The surface covered by this binder is made largely of loops, with aromatic side chains set among polar and charged ones. It belongs to a xylose isomerase-like TIM barrel domain-containing protein, and the binder is a 91-residue minibinder. Nothing here is measured: the structures and the binding outcomes all come from a model.

Target sequence: MSTHVAMSSSCLFLGSMPEVFRTASELGYDSVEVLVTHQRTTQLTHELLDAVQTYQIPISAIHAPTLFFTQQVWGRPWTKIQLAAKMVEEVGAEVVVAHPPFAWQHKYAESFVEGIRAVGDMTGVKIAVENMYPWRVAGRELLMYRPHWDPRRFDYEWVTWDFSHASIAKVDSLVAVRELLPRLGHVHLTDGNDGGTSDEHLVPGHGEQPVAETLQLLGASSWEGVIGVEINTRGADDDEARDAMLAESLDFARTHMALGAAQSAEGTGAEPAEPTEGPEGPGSHSV

Starting binder: MTLKELVLFYLVEADEYKNGNKDLLDDIFSEYSGEYKSIVSEIVDFASDFLSENGKSLDDDTYDVDDDFMEDLMDKLWEFVKRRFGFGDDF

Predicted starting complex, target first:
Amino acid sequence: MSTHVAMSSSCLFLGSMPEVFRTASELGYDSVEVLVTHQRTTQLTHELLDAVQTYQIPISAIHAPTLFFTQQVWGRPWTKIQLAAKMVEEVGAEVVVAHPPFAWQHKYAESFVEGIRAVGDMTGVKIAVENMYPWRVAGRELLMYRPHWDPRRFDYEWVTWDFSHASIAKVDSLVAVRELLPRLGHVHLTDGNDGGTSDEHLVPGHGEQPVAETLQLLGASSWEGVIGVEINTRGADDDEARDAMLAESLDFARTHMALGAAQSAEGTGAEPAEPTEGPEGPGSHSV
Amino acid sequence: MTLKELVLFYLVEADEYKNGNKDLLDDIFSEYSGEYKSIVSEIVDFASDFLSENGKSLDDDTYDVDDDFMEDLMDKLWEFVKRRFGFGDDF
């Protein structure tokens, strides 16, 4: 299968890069997604390549340090994007994941739509812009990402879709992914409860997003890309419980991708992807 | 949002990142617990001092602050949380 199910380094809370790579390799993930943070080993190509060789698992995605907490990592906003693209080339990854600008980053936001395309064109690297969500502060709903948190509004060449962000934004991921399919470069596989205010990053199937159905759509369409598992494991009692959450998420991804592919191959006339409300939640076997 | 709210969100993100703690957000916007009151006061006072030295206030709107100053504020907030939470040399 040319589609990779990757484990995001963010799944291991404060885990070292060796621990991330070892865990992903031992659980049978296809690759690692590296989130660049203040942790120096996430910023150093040589250290990352050493981990690839030691644990025999490749890197498929680099998440640029565009989180609220990582703003000073790699300095100026366009430098973050360019260094992430360079890292993709150096480690042999496939895609950069980047958030849209924060609302206060005036110059960056004004140039962002055209600038992302320009960096992608100049480097030949896929730069996927991720869906975000409105912030809710003291009873107010704030537009904290510019030009907007919904990448469907713009002609970005590549998009990342995150199911937890979609739950906060009250977006039906099946509808959105169907619309984005020709330019969907990457997925953050997770889950969340619709209408929540917290970015929950639940194990797929444990929330209210149509995650199973969306993965089946991808499988049925012969979509090729990176599925980065990005779940919050902080509630796990120990490493064994954490690894069980990660193993469940990997199995979920492979099961539903394969189910979609099999249904399409049987010639049953897969239901057309229409922009309508999906059925009730994901399959019952995940509850 | 105000610069104060931004500073408090930065603290929440740093605490979650370092300690995995999700309780700070709820405590800040509903009622401070004794455990968190000290660090909230510390970062607010730190930010207030930095802002006032530059002719700004915690009540200022984030949209009215230029990009260069916001980057300086983020650098200061990082230096504060790095020291206060004890991030190691690997960070």

At the outset, binder helix 1 lies across the target's Phe68, Phe69 and Trp104, while helix 4 runs past the target's Gln71, Gln72 and the stretch from Trp104 to Lys107. Each variant is built on and compared with the reference, the leading design at that point.

## Tyr10 to Trp

With Tyr10 to Trp in place, the target is predicted to be engaged about as well as by the reference. Either ring at this helix 1 position rests against the target's Phe68 and Phe69, so the larger indole finds no new partner. Elsewhere, binder Glu16 gains a salt bridge to target Arg234, and binder Met74 leaves target Phe68. The substitution is not kept.

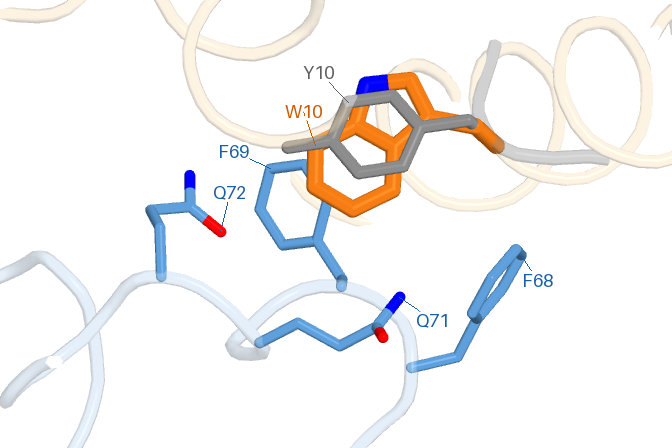
Tyr10 to Trp beside target Phe68, Phe69, Gln71 and Gln72, with the old side chain gray, the new one orange and the target's residues blue. These views use one predicted model apiece and draw its polar contacts as dashes; the text goes by what most predictions agree on, which may be fewer bonds.

## Asp90 to Glu

The computed consequence of Asp90 to Glu is preserved binding. This residue, in the binder's C-terminal loop, forms a backbone-to-backbone hydrogen bond with target Arg40 in both versions. Such a bond depends little on side-chain length, which may explain the tie. Asp90 stays.

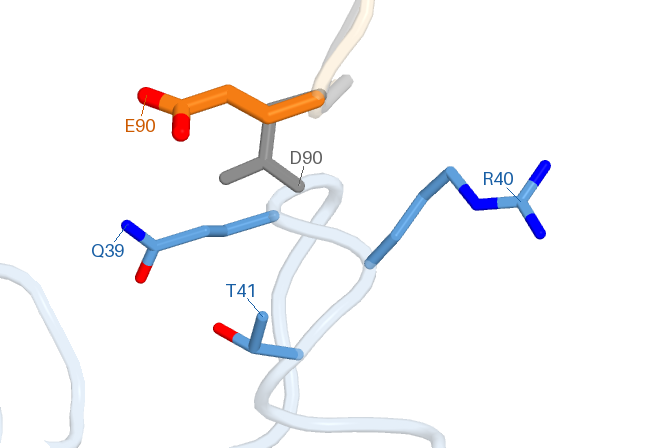
Asp90 to Glu near target Gln39, Arg40 and Thr41.

## Glu16 to Ile

When introduced into this binder, Glu16 to Ile has no clear effect on predicted binding. Both side chains, on helix 1, only graze the target's Phe13 and Arg234, so in this pose there seems to be little for a hydrophobic group to bury. The starting design remains the reference.

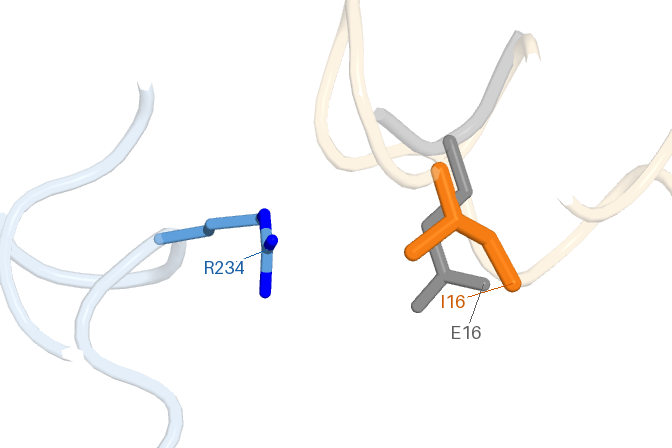
Glu16 to Ile beside target Arg234.

## Asp67 to Glu

With Asp67 to Glu in place, the model has the target engaged better than by the reference. Both acids, on helix 4, hydrogen-bond to the backbone of target His106 and Lys107 and touch Gln105, but the longer glutamate leans on Lys107 instead of His106. The extra methylene plausibly lets the carboxylate reach those backbone amides more comfortably. Binder Phe91 also picks up target Leu14. This variant becomes the reference.

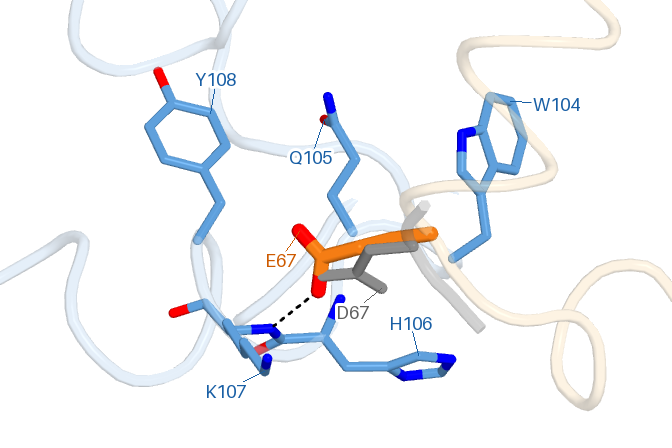
Asp67 to Glu against the target segment from Trp104 to Tyr108.

## Glu5 to Asp, Tyr10 to Met and Met74 to Ala

The predicted consequence of Glu5 to Asp, Tyr10 to Met and Met74 to Ala together is strengthened binding. On helix 1, Asp5 retains the salt bridge to target Arg140 and adds contact with Leu142, while Met10 keeps target Phe68 and exchanges Phe69 for Trp104. On helix 4, Ala74 keeps target Gln71 and exchanges Phe68 for Trp104.

The whole binder shifts: its Leu6 and Phe9 leave target Phe68 and gain Met144 and Phe102, respectively. Less bulk at positions 10 and 74 may let it settle around the target's Trp104, although this variant alone cannot apportion the credit. All three substitutions are carried forward.

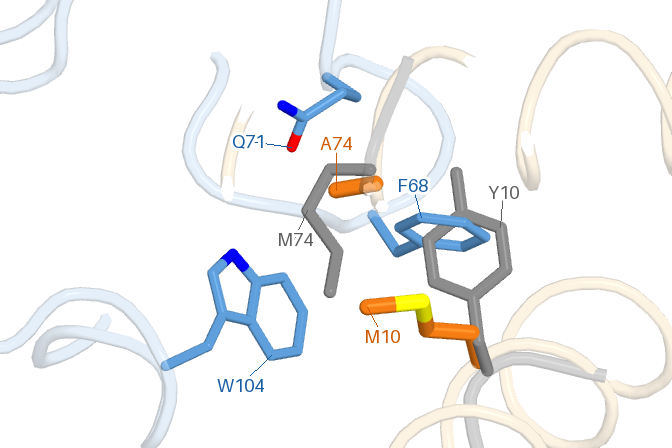
Tyr10 to Met and Met74 to Ala near target Phe68, Gln71 and Trp104, with the old binder laid onto the new pose.

## Ala74 to Leu

When introduced into this binder, Ala74 to Leu severely impairs predicted binding. Leucine still touches target Trp104 but gives up Gln71. The disturbance reaches helix 1, where binder Met10 loses target Trp104, Leu6 loses Met144, and Phe9 moves from Tyr145 back to Phe68. The likely reading is that this pose leaves room for only a small side chain at position 74, even though the earlier pose accommodated methionine. Ala74 is retained.

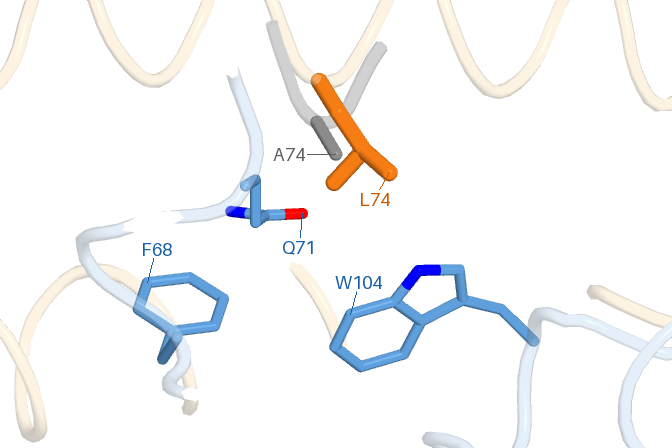
Ala74 to Leu among target Phe68, Gln71 and Trp104.

## Met10 to Tyr

With Met10 to Tyr in place, the target is expected to be engaged less well than by the reference. The restored tyrosine keeps target Phe68 and Trp104 and even adds a hydrogen bond to Gln71. However, the pose moves, and binder Met1, Leu6 and Phe9 lose target Ala103, Met144 and Tyr145, respectively. A rigid ring appears to gain locally at the expense of the rest of helix 1. Met10 stays, now with evidence that it helps in this background.

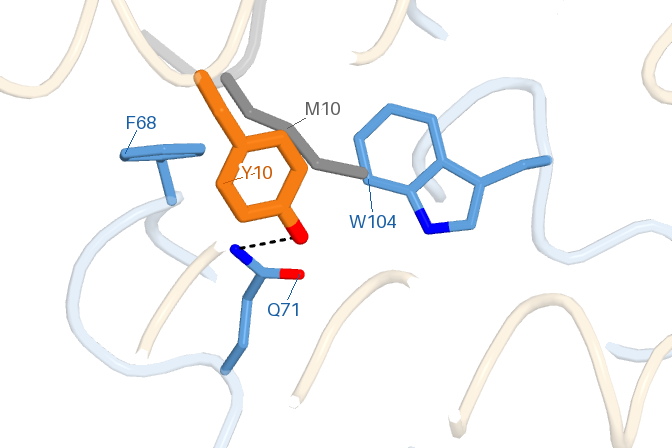
Met10 to Tyr beside target Phe68, Gln71 and Trp104.

## Glu71 to Arg

The modelled consequence of Glu71 to Arg is weakened binding. The binder's Glu71, on helix 4, hydrogen-bonds to the target's Gln71 and Gln105, whereas arginine merely brushes target Gln71 and Arg76. Binder Thr62 also loses target Trp104. Losing the hydrogen bonds probably accounts for the drop, and a positive charge near Arg76 may add to it. The reference is unchanged.

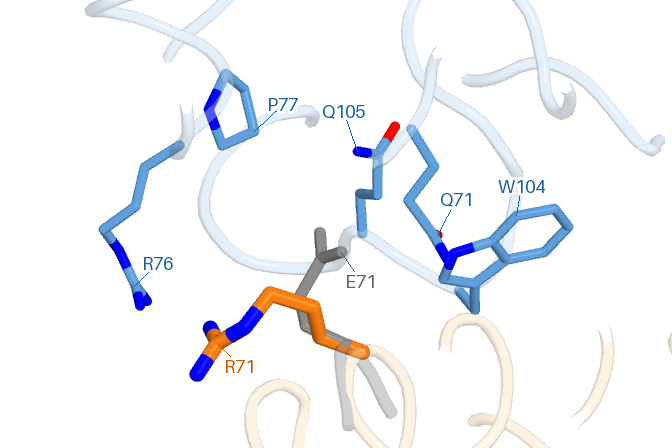
Glu71 to Arg near target Gln71, Arg76, Trp104 and Gln105.

## Leu8 to Phe, Asn21 to Arg and Met70 to Asp

When introduced together, Leu8 to Phe, Asn21 to Arg and Met70 to Asp greatly impair predicted binding. The model cannot place this variant reliably, so only the old contacts are informative. Leu8 on helix 1 and Asn21 in the following loop are marginal, just reaching target Trp135 and Ser198, respectively. Met70 on helix 4 lies against target Trp104. Putting a carboxylate on that hydrophobic contact is the natural suspect, but the three effects cannot be separated. None is kept.

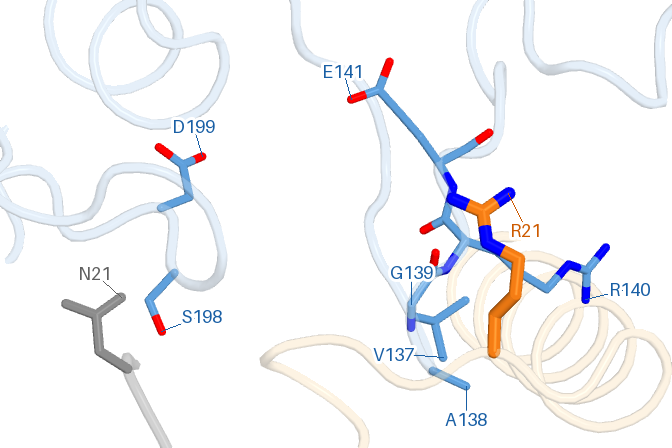
Asn21 to Arg near target Val137 to Glu141, Ser198 and Asp199, with the variant laid onto the earlier design's pose.

## Phe29 to Asn

With Phe29 to Asn in place, the target is predicted to be engaged better than by the reference. The phenylalanine on helix 2 lies along target Arg136, Val137 and Ala138, and asparagine replaces that contact with a hydrogen bond to the Ala138 backbone. Binder Glu16 and Lys18 also gain backbone hydrogen bonds to target Arg234. A compact amide seems to suit this exposed stretch of main chain, and removing the ring may let the end of helix 1 approach the target. This variant becomes the reference.

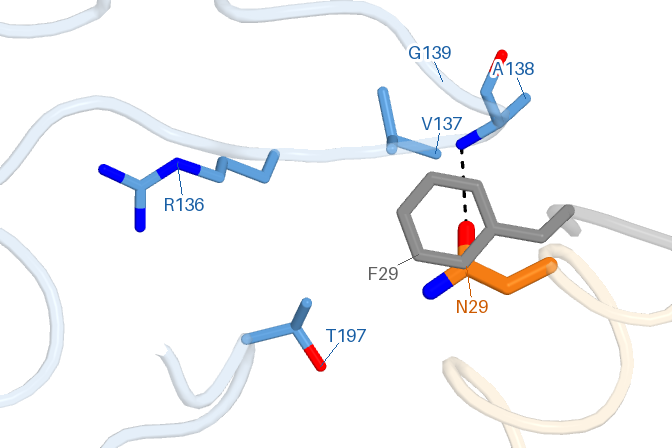
Phe29 to Asn beside target Arg136 to Gly139 and Thr197.

## Phe91 to Tyr

The expected consequence of Phe91 to Tyr is essentially preserved binding. The binder's last residue sits against target Leu14 and His38 with either ring, and the hydroxyl makes no new hydrogen bond to the target. Elsewhere, binder Ala14 gains target Phe68, while binder Lys82 loses its hydrogen bond to target Gln72. Phe91 stays.

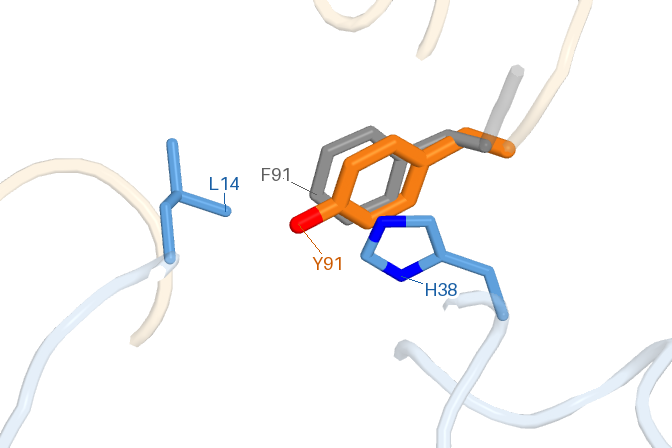
Phe91 to Tyr against target Leu14 and His38.

## Lys22 to Met

When introduced into this binder, Lys22 to Met impairs computed binding. Both side chains, in the loop after helix 1, touch target Ser198, so the local contacts do not explain the decline. The loss of the backbone hydrogen bond between binder Glu16 and target Arg234 may contribute. The substitution is dropped.

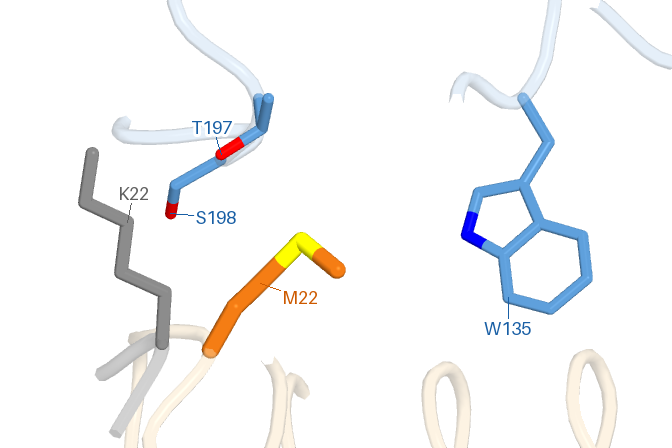
Lys22 to Met near target Trp135, Thr197 and Ser198.

## Met10 to Ser

With Met10 to Ser in place, the model has the target engaged worse than by the reference. Serine still touches target Phe68 but falls short of Trp104. Binder Leu6, Lys18 and Thr62 also lose target Met144, Arg234 and Trp104, respectively, and a new backbone hydrogen bond from binder Ala74 to target Gln71 does not compensate. Together with the aromatic variants, this suggests that position 10 needs hydrophobic reach without the bulk of a ring. Met10 remains.

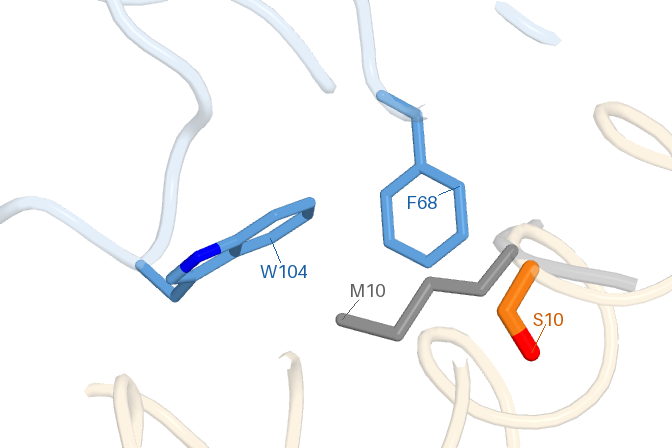
Met10 to Ser beside target Phe68 and Trp104.

## Tyr17 to Phe, Asn19 to Phe and Tyr63 to Asp

The predicted consequence of Tyr17 to Phe, Asn19 to Phe and Tyr63 to Asp together is greatly weakened binding. On helix 1, Phe17 keeps target Phe69 but trades Phe13 for Leu67 and loses the backbone hydrogen bond to Arg234. Position 19 hardly reaches target Arg234 before or after. In a binder loop, Asp63 forms a salt bridge to target Arg146, where tyrosine only skimmed His106.

Meanwhile, binder Phe9 loses target Trp104, Leu6 loses Met144, Gly20 loses its backbone hydrogen bond to Asn232, and Glu16 comes close to the like-charged Asp199. These disruptions along helix 1 apparently outweigh the new salt bridge, but no single substitution can be blamed. All three are discarded.

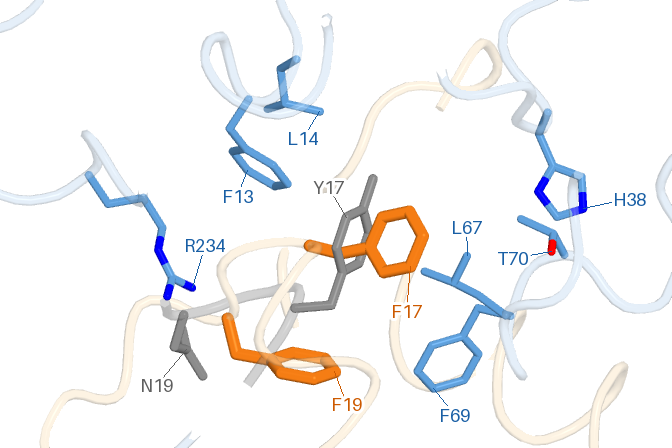
Tyr17 to Phe and Asn19 to Phe near target Phe13, Leu67, Phe69 and Arg234.

## The final design

The best design overall carries Glu5 to Asp, Tyr10 to Met, Phe29 to Asn, Asp67 to Glu and Met74 to Ala. It is predicted to bind far better than the starting binder, and its interface is modelled with confidence.

Final sequence: MTLKDLVLFMLVEADEYKNGNKDLLDDINSEYSGEYKSIVSEIVDFASDFLSENGKSLDDDTYDVDEDFMEDLADKLWEFVKRRFGFGDDF

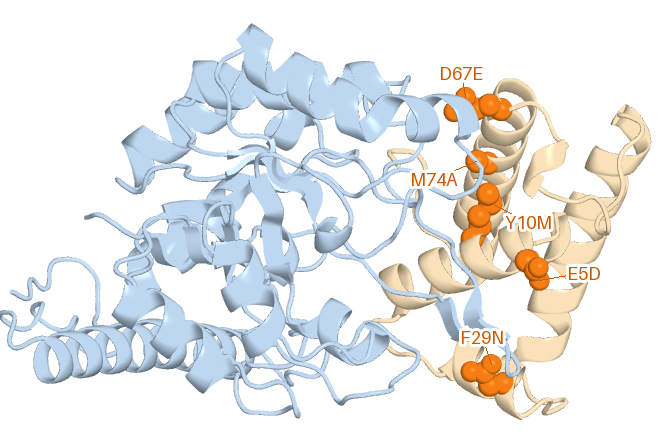
The whole final complex, with the target pale blue, the binder pale orange and the side chains that differ from the start shown as orange spheres.

## What this target wants

The predictions favor a closely fitted hydrophobic center around the target's Trp104, supplied by binder Leu6, Phe9, Met10, Met70 and Ala74. Position 10 does best with a flexible hydrophobic chain spanning target Phe68 and Trp104, and position 74 with a small one. Binder Tyr17 and Trp78 cover target Phe69, though neither is tested alone.

Around this center, the model favors polar groups with definite partners: glutamate at binder position 67 for the target backbone at Lys107, glutamate at 71 for target Gln71 and Gln105, and asparagine at 29 for the target's Ala138 backbone. An acid at position 5 pairs with target Arg140, and lysine is preferred to methionine at 22. Conservative changes at binder positions 90 and 91 make little predicted difference.

The predictions argue against added bulk at position 74, tyrosine or serine at 10, arginine at 71 and, less certainly, a charge at 70. A new hydrogen bond or salt bridge is not expected to pay off if it comes with helix 1 losing its hold on target Met144, Trp104 or Arg234.